The starting design is an antibody Fv, a heavy and a light variable domain, modelled against a heavy-metal-associated domain-containing protein from Arenibacter.

Target sequence: MWAVAKIQHLKTDADRLKIIRNLNRILDIRVVDVDVLEGKLFFRYKNSFAFEQAKRELYRIGYPMITYTRSGEPNESTDQSYWT

Starting design: VH: QVQLQQSDAELVKPGASVKISCKASGYDFTGNSMHWAKQKPEQGLEWIGYIYPSNGDTKYNEKFKGKATLTADKSSSTAYMQLNSLTSEDSAVYFCKRRALGHWGQGTTLTVSS VL: DIQMTQSPASLSVSVGETVTITCRASENGYGMVAWYQQKQGKSPQLLVYAESILADGVPSRFSGSGSGTQYSLKINSLQSEDFGSYYCQHFDLDSWTFGGGTRLEIK

Backbone model:
């Protein structure tokens, strides 16, 4: 399964490297691409549990997921798990 | 605006080498991979490889290992692809592109002719 | 490497018709699928990525769909500027494979 996520504070190569390092430690997550120009993260995940782990880790390291689109979902979703 | 300006068309003899340039503007060159692709006339696209300019990390399609060498100059925001031991099979249009899903250069036509 | 089998290889249609182009992956995809348009003598332009997300500035008459091994690009109400070649691409960290292309011609 795939996700494309808009990531808050993702602006530099240092941000990209920090995100890659921390997310690739999650067993069922693989970062595929990072667009620092648009602040977008492209990653694979095995199941919904892994997706939630990625959201939690991104929040923990200071790069919260704002919105996301996942494979099989036609519309963008807003992540409110850690913002409300 | 993101721009990728490639060097002019090349006409070269078999056995020579060529170095194609791709000058980037409108984004952070070092924080984005630069990909390269080959397109022969009336044929599809082939991925050659990428380079990350920030640290020089490269990955190549196995078909192009030994044929292509990718480099980047951070100070001029320019990526380069060198093609060695040219044959007529290397005659194609070569594109640079920002990331796997990014912007494309205009293409550089390479003609290898005796 | 995942192979992408694109069909049809060419298609002759009239302005105003609806067109569907398909790609089949050789195995259940681990990667993401994108679609490009290429005009004669120009570089490819991204239309759709992540199966169904329209790139900025792409008209809503374009739509992508698919999952697993089957992916489609649909063009509703074809316009004269839509003629050209179309390519699918599967990409992952370790695989970047293009489909063979579809040439879309005016009838």
């Amino acid at each position: 399964m795939w996700a494309v996520a808009k990531i808050q504070h993702l602006k530099t190569d240092a941000d990209r490297l920090k995100i890659i390092r921390n997310l690739n430690r999650i067993l069922d997550i693989r970062v595929v691409d990072v667009d620092v120009l648009e602040g977008k993260l492209f990653f694979r995940y095995k199941n919904s549990f892994a997706f939630e782990q990625a959201k939690r880790e991104l929040y923990r390291i200071g790069y919260p997921m704002i919105t996301y689109t996942r494979s099989g979902e036609p519309n963008e979703s807003t992540d409110q798990s850690y913002w409300t | 605006q993101v721009q990728l300006q490639q060097s002019d068309a090349e006409l070269v003899k078999p056995g020579a080498s060529v170095k194609i340039s791709c000058k980037a503007s409108g984004y952070d060159f070092t924080g984005n991979s630069m990909h390269w692709a080959k397109q022969k006339p009336e044929q599809g696209l082939e991925w050659i490889g990428y380079i990350y300019p920030s640290n020089g990390d490269t990955k190549y399609n196995e078909k192009f290992k030994g044929k292509a060498t990718l480099t980047a100059d951070k100070s001029s925001s320019t990526a380069y692809m060198q093609l060695n031991s040219l044959t007529s099979e290397d005659s194609a249009v070569y594109f640079c592109k920002r990331r796997a899903l990014g912007h494309w250069g205009q293409g550089t036509t390479l003609t290898v002719s005796s | 490497d995942i192979q992408m089998t694109q069909s049809p290889a060419s298609l002759s249609v009239s302005v105003g018709e609806t067109v569907t182009i398909t790609c089949r992956a050789s195995e259940n995809g681990y990667g993401m699928v994108a679609w490009y348009q290429q005009k004669q003598g120009k570089s490819p332009q991204l239309l759709v990525y992540a199966e169904s997300i329209l790139a900025d500035g792409v008209p809503s008459r374009f739509s992508g769909s698919g999952s697993g091994t089957q992916y489609s690009l649909k063009i509703n109400s074809l316009q004269s500027e839509d003629f050209g070649s179309y390519y699918c691409q599967h990409f992952d960290l370790d695989s970047w494979t293009f489909g063979g292309g579809t040439r879309l011609e005016i009838k």

Residues are numbered sequentially along each chain, not by an antibody scheme. The heavy chain meets the target's acidic patch: heavy Arg98 forms a salt bridge with target Asp35, and heavy Arg99 with Asp33 and Asp35. Heavy Tyr27 rests on target Leu37, while heavy Tyr52 and Ser54 hydrogen bond to target Arg16 and Asp13. The light chain covers the target's strands, with light Met32 against Trp2, Val4 and Phe42, and light Asp92 paired with Arg44.

All structures here are predicted, and every effect on binding is a computed judgement of the modelled interface, not a measurement. Each trial is compared with the reference, the best design up to that point.

What happens when the starting design takes heavy S54G and light D94T? It scores far below the reference. Heavy Ser54 in CDR-H2 hydrogen bonds to target Asp13, and light Asp94 in CDR-L3 only grazes target Arg30. Glycine has no hydroxyl to offer the aspartate, which may matter, but the variant has no reliable pose and neither mutation can be singled out.

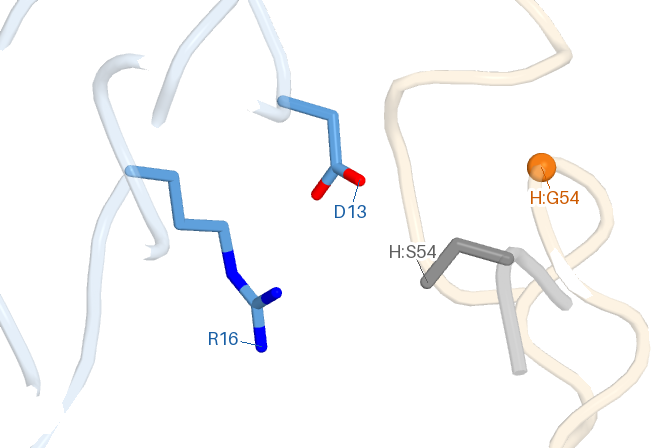
Heavy S54G near target Asp13 and Arg16, with the old side chain in gray, the new in orange and target residues in blue. Each close-up shows one of several predicted models, with close polar atoms joined by dashes; the text follows the consensus of the predictions, so the two can differ.

How do heavy N32R and light D92G fare? They bring a large predicted loss, again without a dependable pose. Heavy Asn32 in CDR-H1 sits at the edge of target Asp35 and Val36, where arginine may be too bulky despite its complementary charge. Glycine at light 92 also removes the carboxylate that pairs with target Arg44.

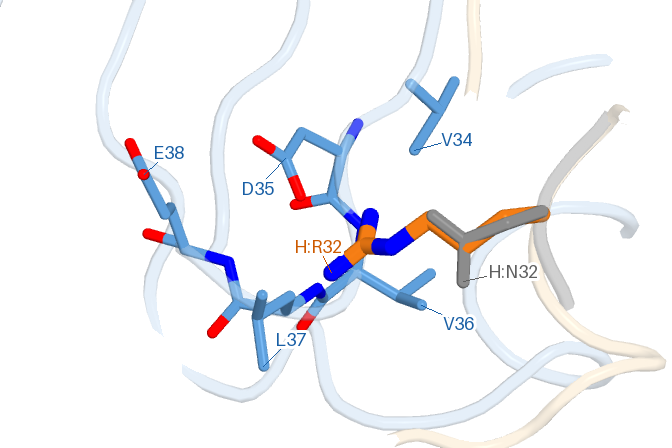
Heavy N32R, laid onto the earlier design's pose, beside target Asp35, Val36 and Leu37.

What about heavy T30N with light I53N? The pair is predicted to be harmful. Heavy 30 brushes target Asp13 either way. In CDR-L2, light Asn53 hydrogen bonds to target Thr69 where isoleucine packed against it, and light Asp94 gains a salt bridge to target Arg30. The new polar contacts may not repay the lost nonpolar packing, since polar groups must shed water to form them.

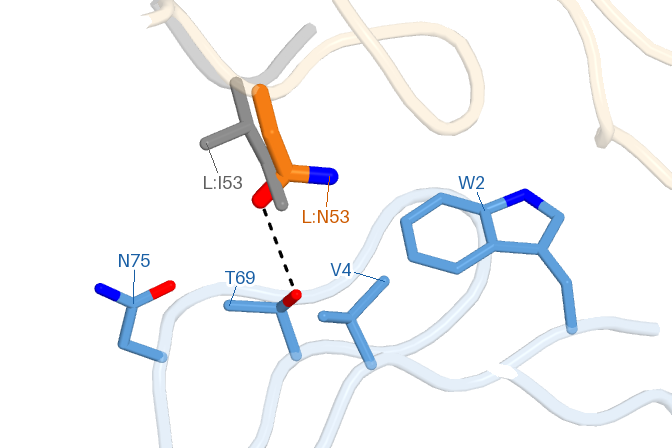
Light I53N with target Trp2, Val4 and Thr69.

What comes of heavy N32D and light E51D? This design scores above the reference and replaces it. Heavy Asp32 packs on target Val36 and hydrogen bonds to its backbone, despite the nearby like charge of target Asp35. Light 51, which as glutamate hardly reached target Trp2, now forms a salt bridge with target Arg44. Light Met32 adds packing on target Phe43, although light Ile53 leaves target Thr69. Both aspartates find plausible partners, so either could be responsible.

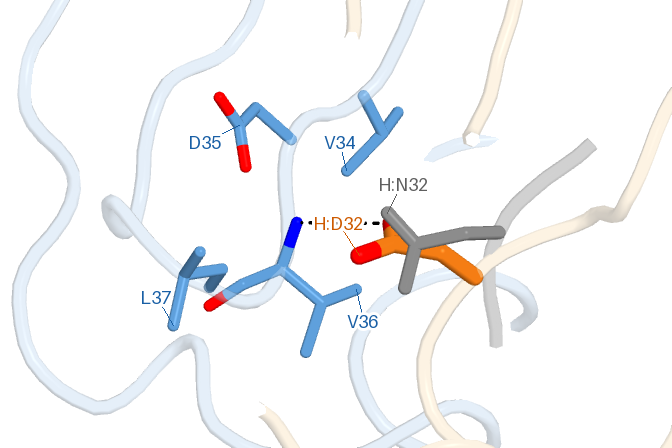
Heavy N32D beside target Asp35, Val36 and Leu37.

Where do heavy R99G and light M32L leave the design? They give a predicted loss. Glycine in CDR-H3 gives up the salt bridges from heavy Arg99 to target Asp33 and Asp35. In CDR-L1, light Leu32 keeps target Val32 and Phe42 but trades Phe43 for Trp2, perhaps because a branched side chain fits differently from flexible methionine. Heavy Asp32 also loses its bond to the target Val36 backbone, so there are several possible causes.

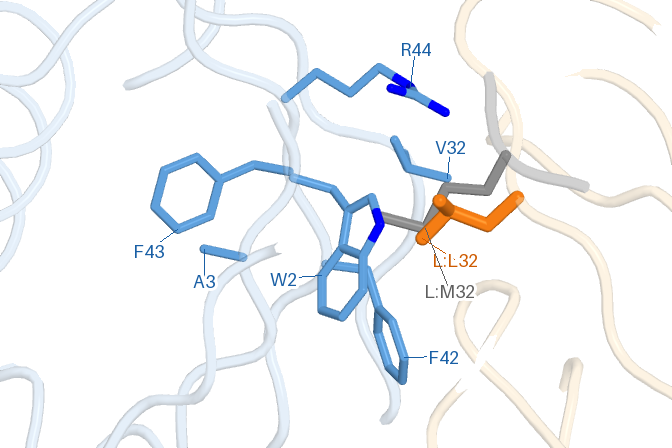
Light M32L among target Trp2, Val32, Phe42 and Phe43.

How does CDR-H3 respond to heavy R99L and heavy L101K? The variant scores far below the reference. Heavy Leu99 still touches target Asp35 but cannot pair with its charge. Heavy Lys101 abandons leucine's packing on target Phe42 for a salt bridge with target Glu38, close to the positive target Lys40. A greasy group beside an acid and a lysine beside another lysine both look like poor matches.

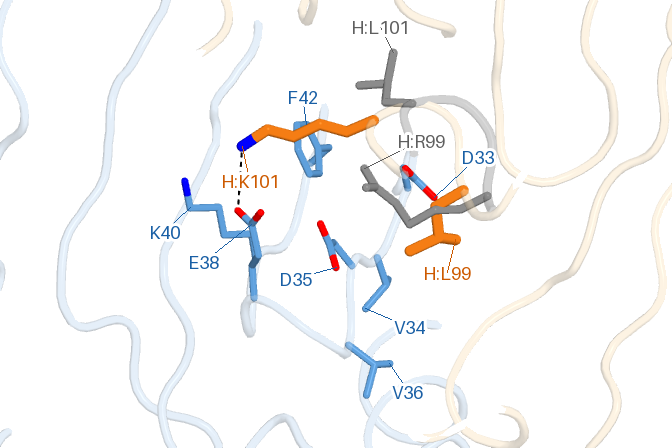
Heavy R99L and L101K with target Asp33, Asp35, Glu38, Lys40 and Phe42.

What is the effect of heavy L101V with light S95R? It is a predicted gain, and both mutations enter the reference. The smaller heavy Val101 loses steady contact with target Phe42, light 95 has no lasting target contact before or after, and light Ala50 loses a backbone hydrogen bond to target Trp2. The contacts do not explain this improvement.

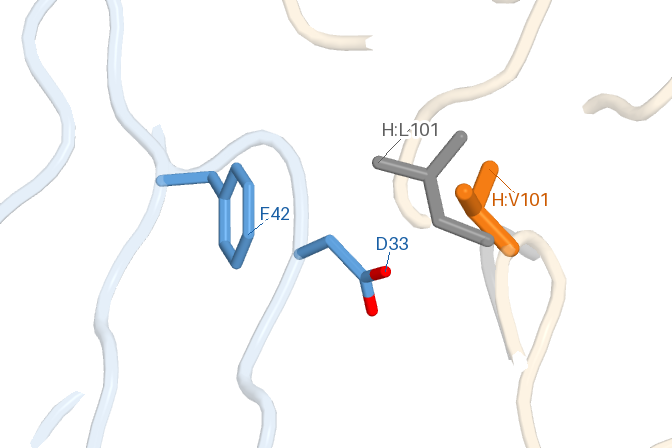
Heavy L101V near target Asp33 and Phe42.

What follows from heavy R99K and light D94E, which each preserve charge? They are predicted to be very harmful. Heavy Lys99 keeps the salt bridge to target Asp33, but loses the one to Asp35 and arginine's hydrogen bond to the Val34 backbone. A single amino group cannot span partners as a guanidinium can. Light Glu94 slips away from target Arg30, and heavy Asp32 loses contacts with target Val36 and Leu37. Conserving charge does not necessarily conserve geometry.

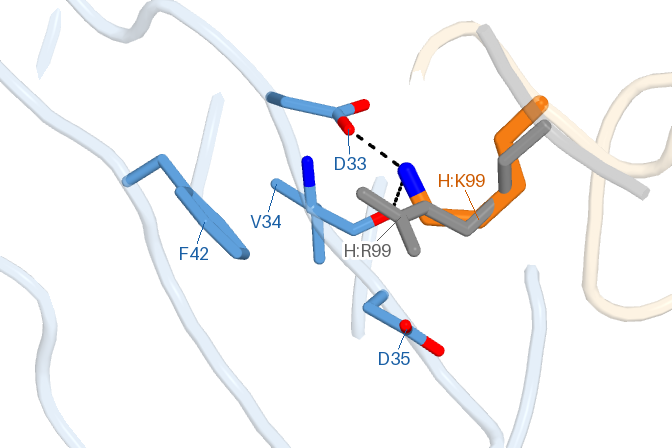
Heavy R99K facing target Asp33, Val34 and Asp35.

How do heavy A100K and light G31Q compare with the reference? They score far below it, with no trustworthy pose. Heavy Ala100 just reaches target Asp33, while light Gly31 hydrogen bonds through its backbone to target Arg44. Both are small residues close to the target, so longer side chains may crowd the interface or reshape the loops.

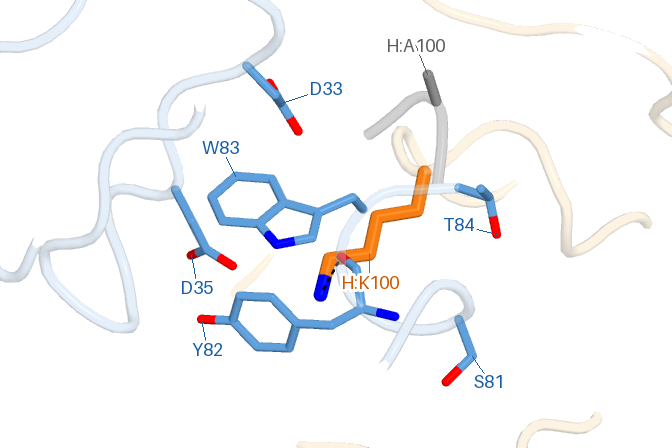
Heavy A100K with target Asp33, Asp35 and the stretch from Ser81 to Thr84.

What happens when heavy R99G comes with light D94Q? The combination is predicted to be helpful and becomes the reference. Heavy Gly99 surrenders its contacts with target Asp33, Val34 and Asp35, and light Gln94 makes no steady contact. Heavy Val101, however, now packs on target Phe42, and light Asp51 replaces light Met32 against target Trp2. Glycine may let CDR-H3 settle differently. Since R99G was earlier part of a predicted loss, with another partner and background, it cannot take the credit alone, but the arginine's salt bridges appear dispensable here.

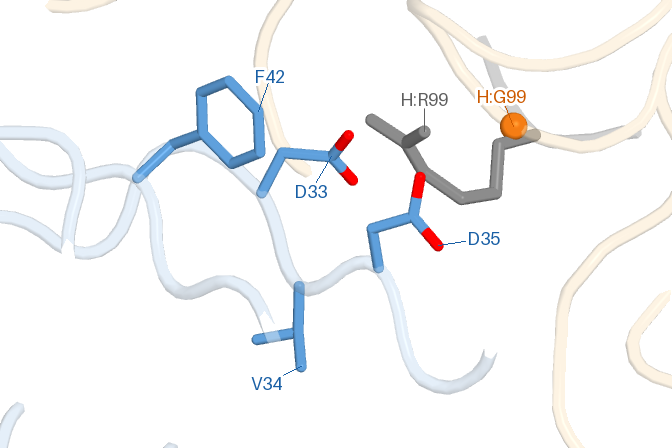
Heavy R99G near target Asp33, Asp35 and Phe42.

What do heavy V101F and light L93V do? They produce a large predicted loss. Heavy Phe101 packs on target Phe42, as valine did. In CDR-L3, light Leu93 lies against target Ile20, Val31, Val32 and Asp33 and shares a backbone hydrogen bond with Val32, whereas valine retains only the packing on Val32. Leucine's reach probably matters, though the bulky phenylalanine may contribute to the loss.

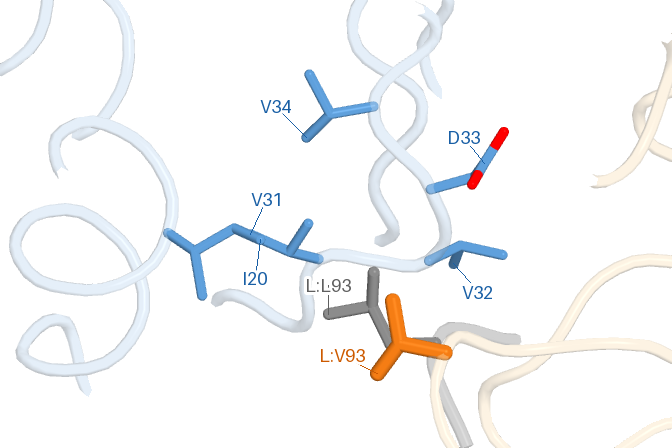
Light L93V with target Ile20, Val31, Val32 and Asp33.

How does the design take light A50V and light F91M? It scores far below the reference. Light Val50 spreads across target Trp2, Val4 and Phe42 but loses alanine's backbone hydrogen bond to Trp2. Light Met91 only skims target Val32, where the phenyl ring covered Val32 and Asp33. Heavy Asp32 also lets go of target Val36 and Leu37, suggesting that the changed shapes shift the whole Fv.

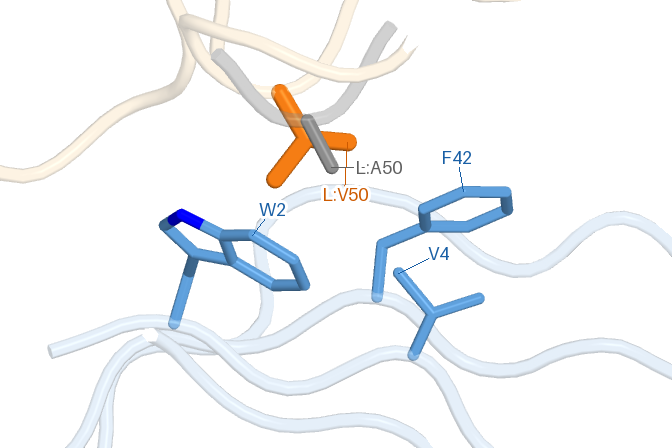
Light A50V against target Trp2, Val4 and Phe42.

And light A50T with light D92Y? The result is a large predicted loss, with no settled pose. Light Ala50 fits against target Trp2, and light Asp92 by now only brushes target Val32. Threonine branches like valine, so both results are consistent with limited room at light 50, although neither isolates that position.

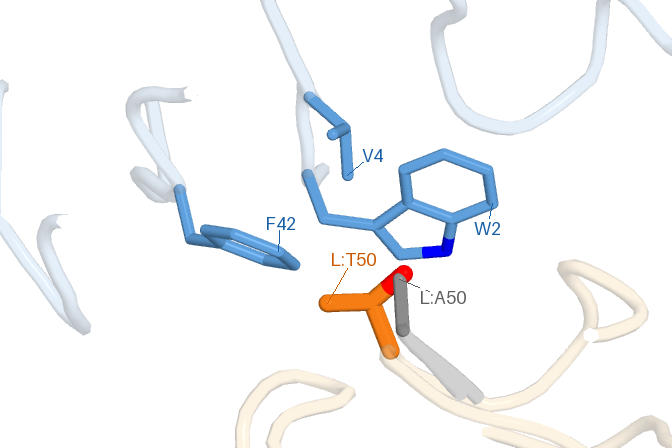
Light A50T, laid onto the earlier design's pose, beside target Trp2, Val4 and Phe42.

What about light I53T and light D92R? These are predicted to be very harmful, and no reliable pose emerges. Light Ile53 packs on target Trp2 and Val4 in the reference, and threonine offers less nonpolar surface. Arginine at light 92 reverses a charge near target Arg30, which could cause repulsion.

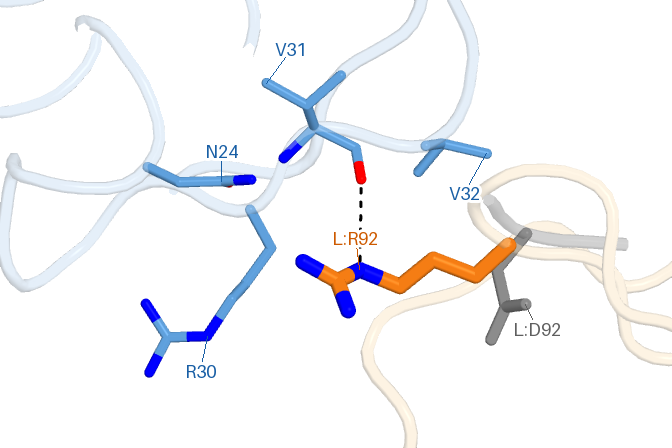
Light D92R near target Arg30, Val31 and Val32.

How does CDR-H1 fare with heavy T30K and heavy G31R? The variant scores below the reference. Both original residues graze target Asp13. Heavy Lys30 finds no steady partner, while heavy Arg31 packs on target Lys11 and Val36 and hydrogen bonds to their backbones. Meanwhile heavy Asp32 loses its hold on target Val36 and Leu37, so the arginine may displace a more useful neighbour.

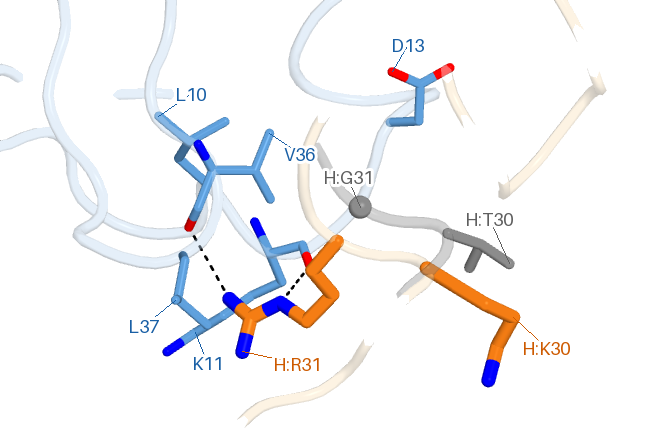
Heavy G31R and T30K with target Lys11, Asp13, Val36 and Leu37.

What results from heavy A100K with light D92I? The pair scores far below the reference and cannot be placed with confidence. The original residues only touch target Asp33 and Val32 lightly. Yet every variant with heavy Lys100 or a replacement for light Asp92 has lost its pose. These positions may support loop shape, though each was always changed alongside another.

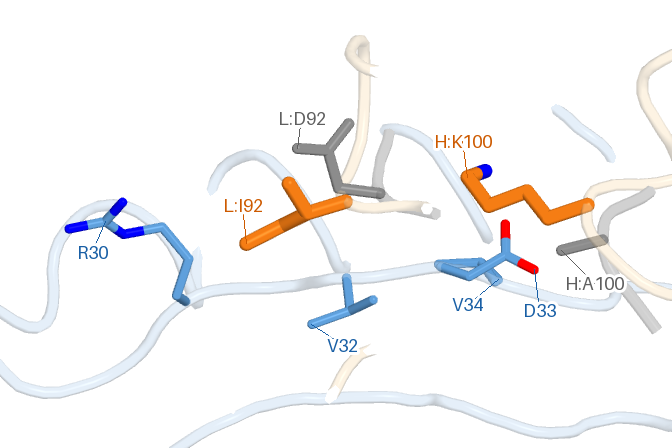
Heavy A100K and light D92I, laid onto the earlier design's pose, near target Arg30, Val32 and Asp33.

What is the effect of heavy G31E and heavy D32E? It is a large predicted loss. Heavy Glu31 packs on target Thr12 and bonds to the Asp13 backbone, while heavy Glu32 keeps the backbone bonds to target Val36 and Leu37. Heavy Val101 loses target Phe42. Added negative charge near target Asp13 and Asp35 may be costly, but the largely preserved contacts do not account for the size of the drop.

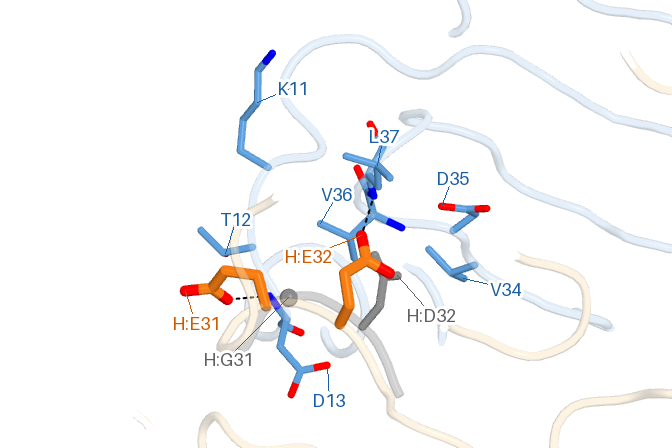
Heavy D32E and G31E with target Thr12, Asp13, Asp35, Val36 and Leu37.

The best design overall carries heavy N32D, R99G and L101V with light E51D, D94Q and S95R. It scores far above the starting design, and its interface is predicted with confidence.

Final design: VH: QVQLQQSDAELVKPGASVKISCKASGYDFTGDSMHWAKQKPEQGLEWIGYIYPSNGDTKYNEKFKGKATLTADKSSSTAYMQLNSLTSEDSAVYFCKRGAVGHWGQGTTLTVSS VL: DIQMTQSPASLSVSVGETVTITCRASENGYGMVAWYQQKQGKSPQLLVYADSILADGVPSRFSGSGSGTQYSLKINSLQSEDFGSYYCQHFDLQRWTFGGGTRLEIK

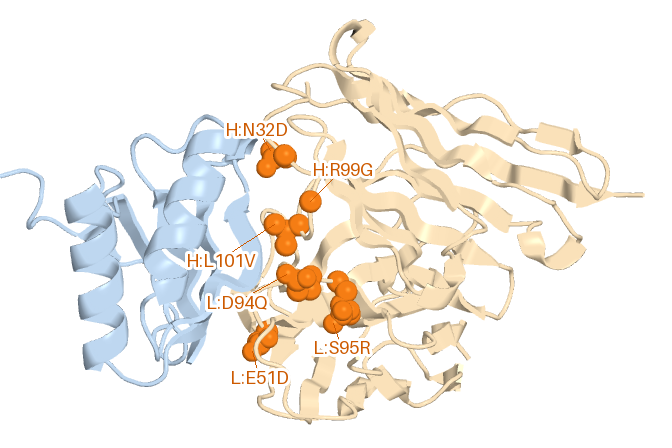
The whole final complex, with the target in pale blue, the binder in pale orange and side chains that differ from the start as orange spheres.

For this target, the predictions favor nonpolar cover for the strands: light Leu93 and Phe91 around target Val32, light Met32 and Tyr49 with heavy Val101 on target Phe42, and a small light Ala50 with light Ile53 at target Trp2. Around that core, they favor a short acid at heavy 32 bonding to the target Val36 and Leu37 backbone, and another at light 51 facing target Arg44. Heavy Arg98 on target Asp35, Tyr27 on Leu37, Tyr52 on Arg16 and Ser54 on Asp13 persist throughout the best designs, though only Ser54 was varied.

The predictions disfavor larger residues at heavy 31 and 100 or light 31 and 50, a shorter one at light 93, polar ones at light 53, and replacing light Asp92. Because all mutations came in pairs, these preferences remain inferences. They suggest that preserving close fit and backbone hydrogen bonds matters more here than adding salt bridges.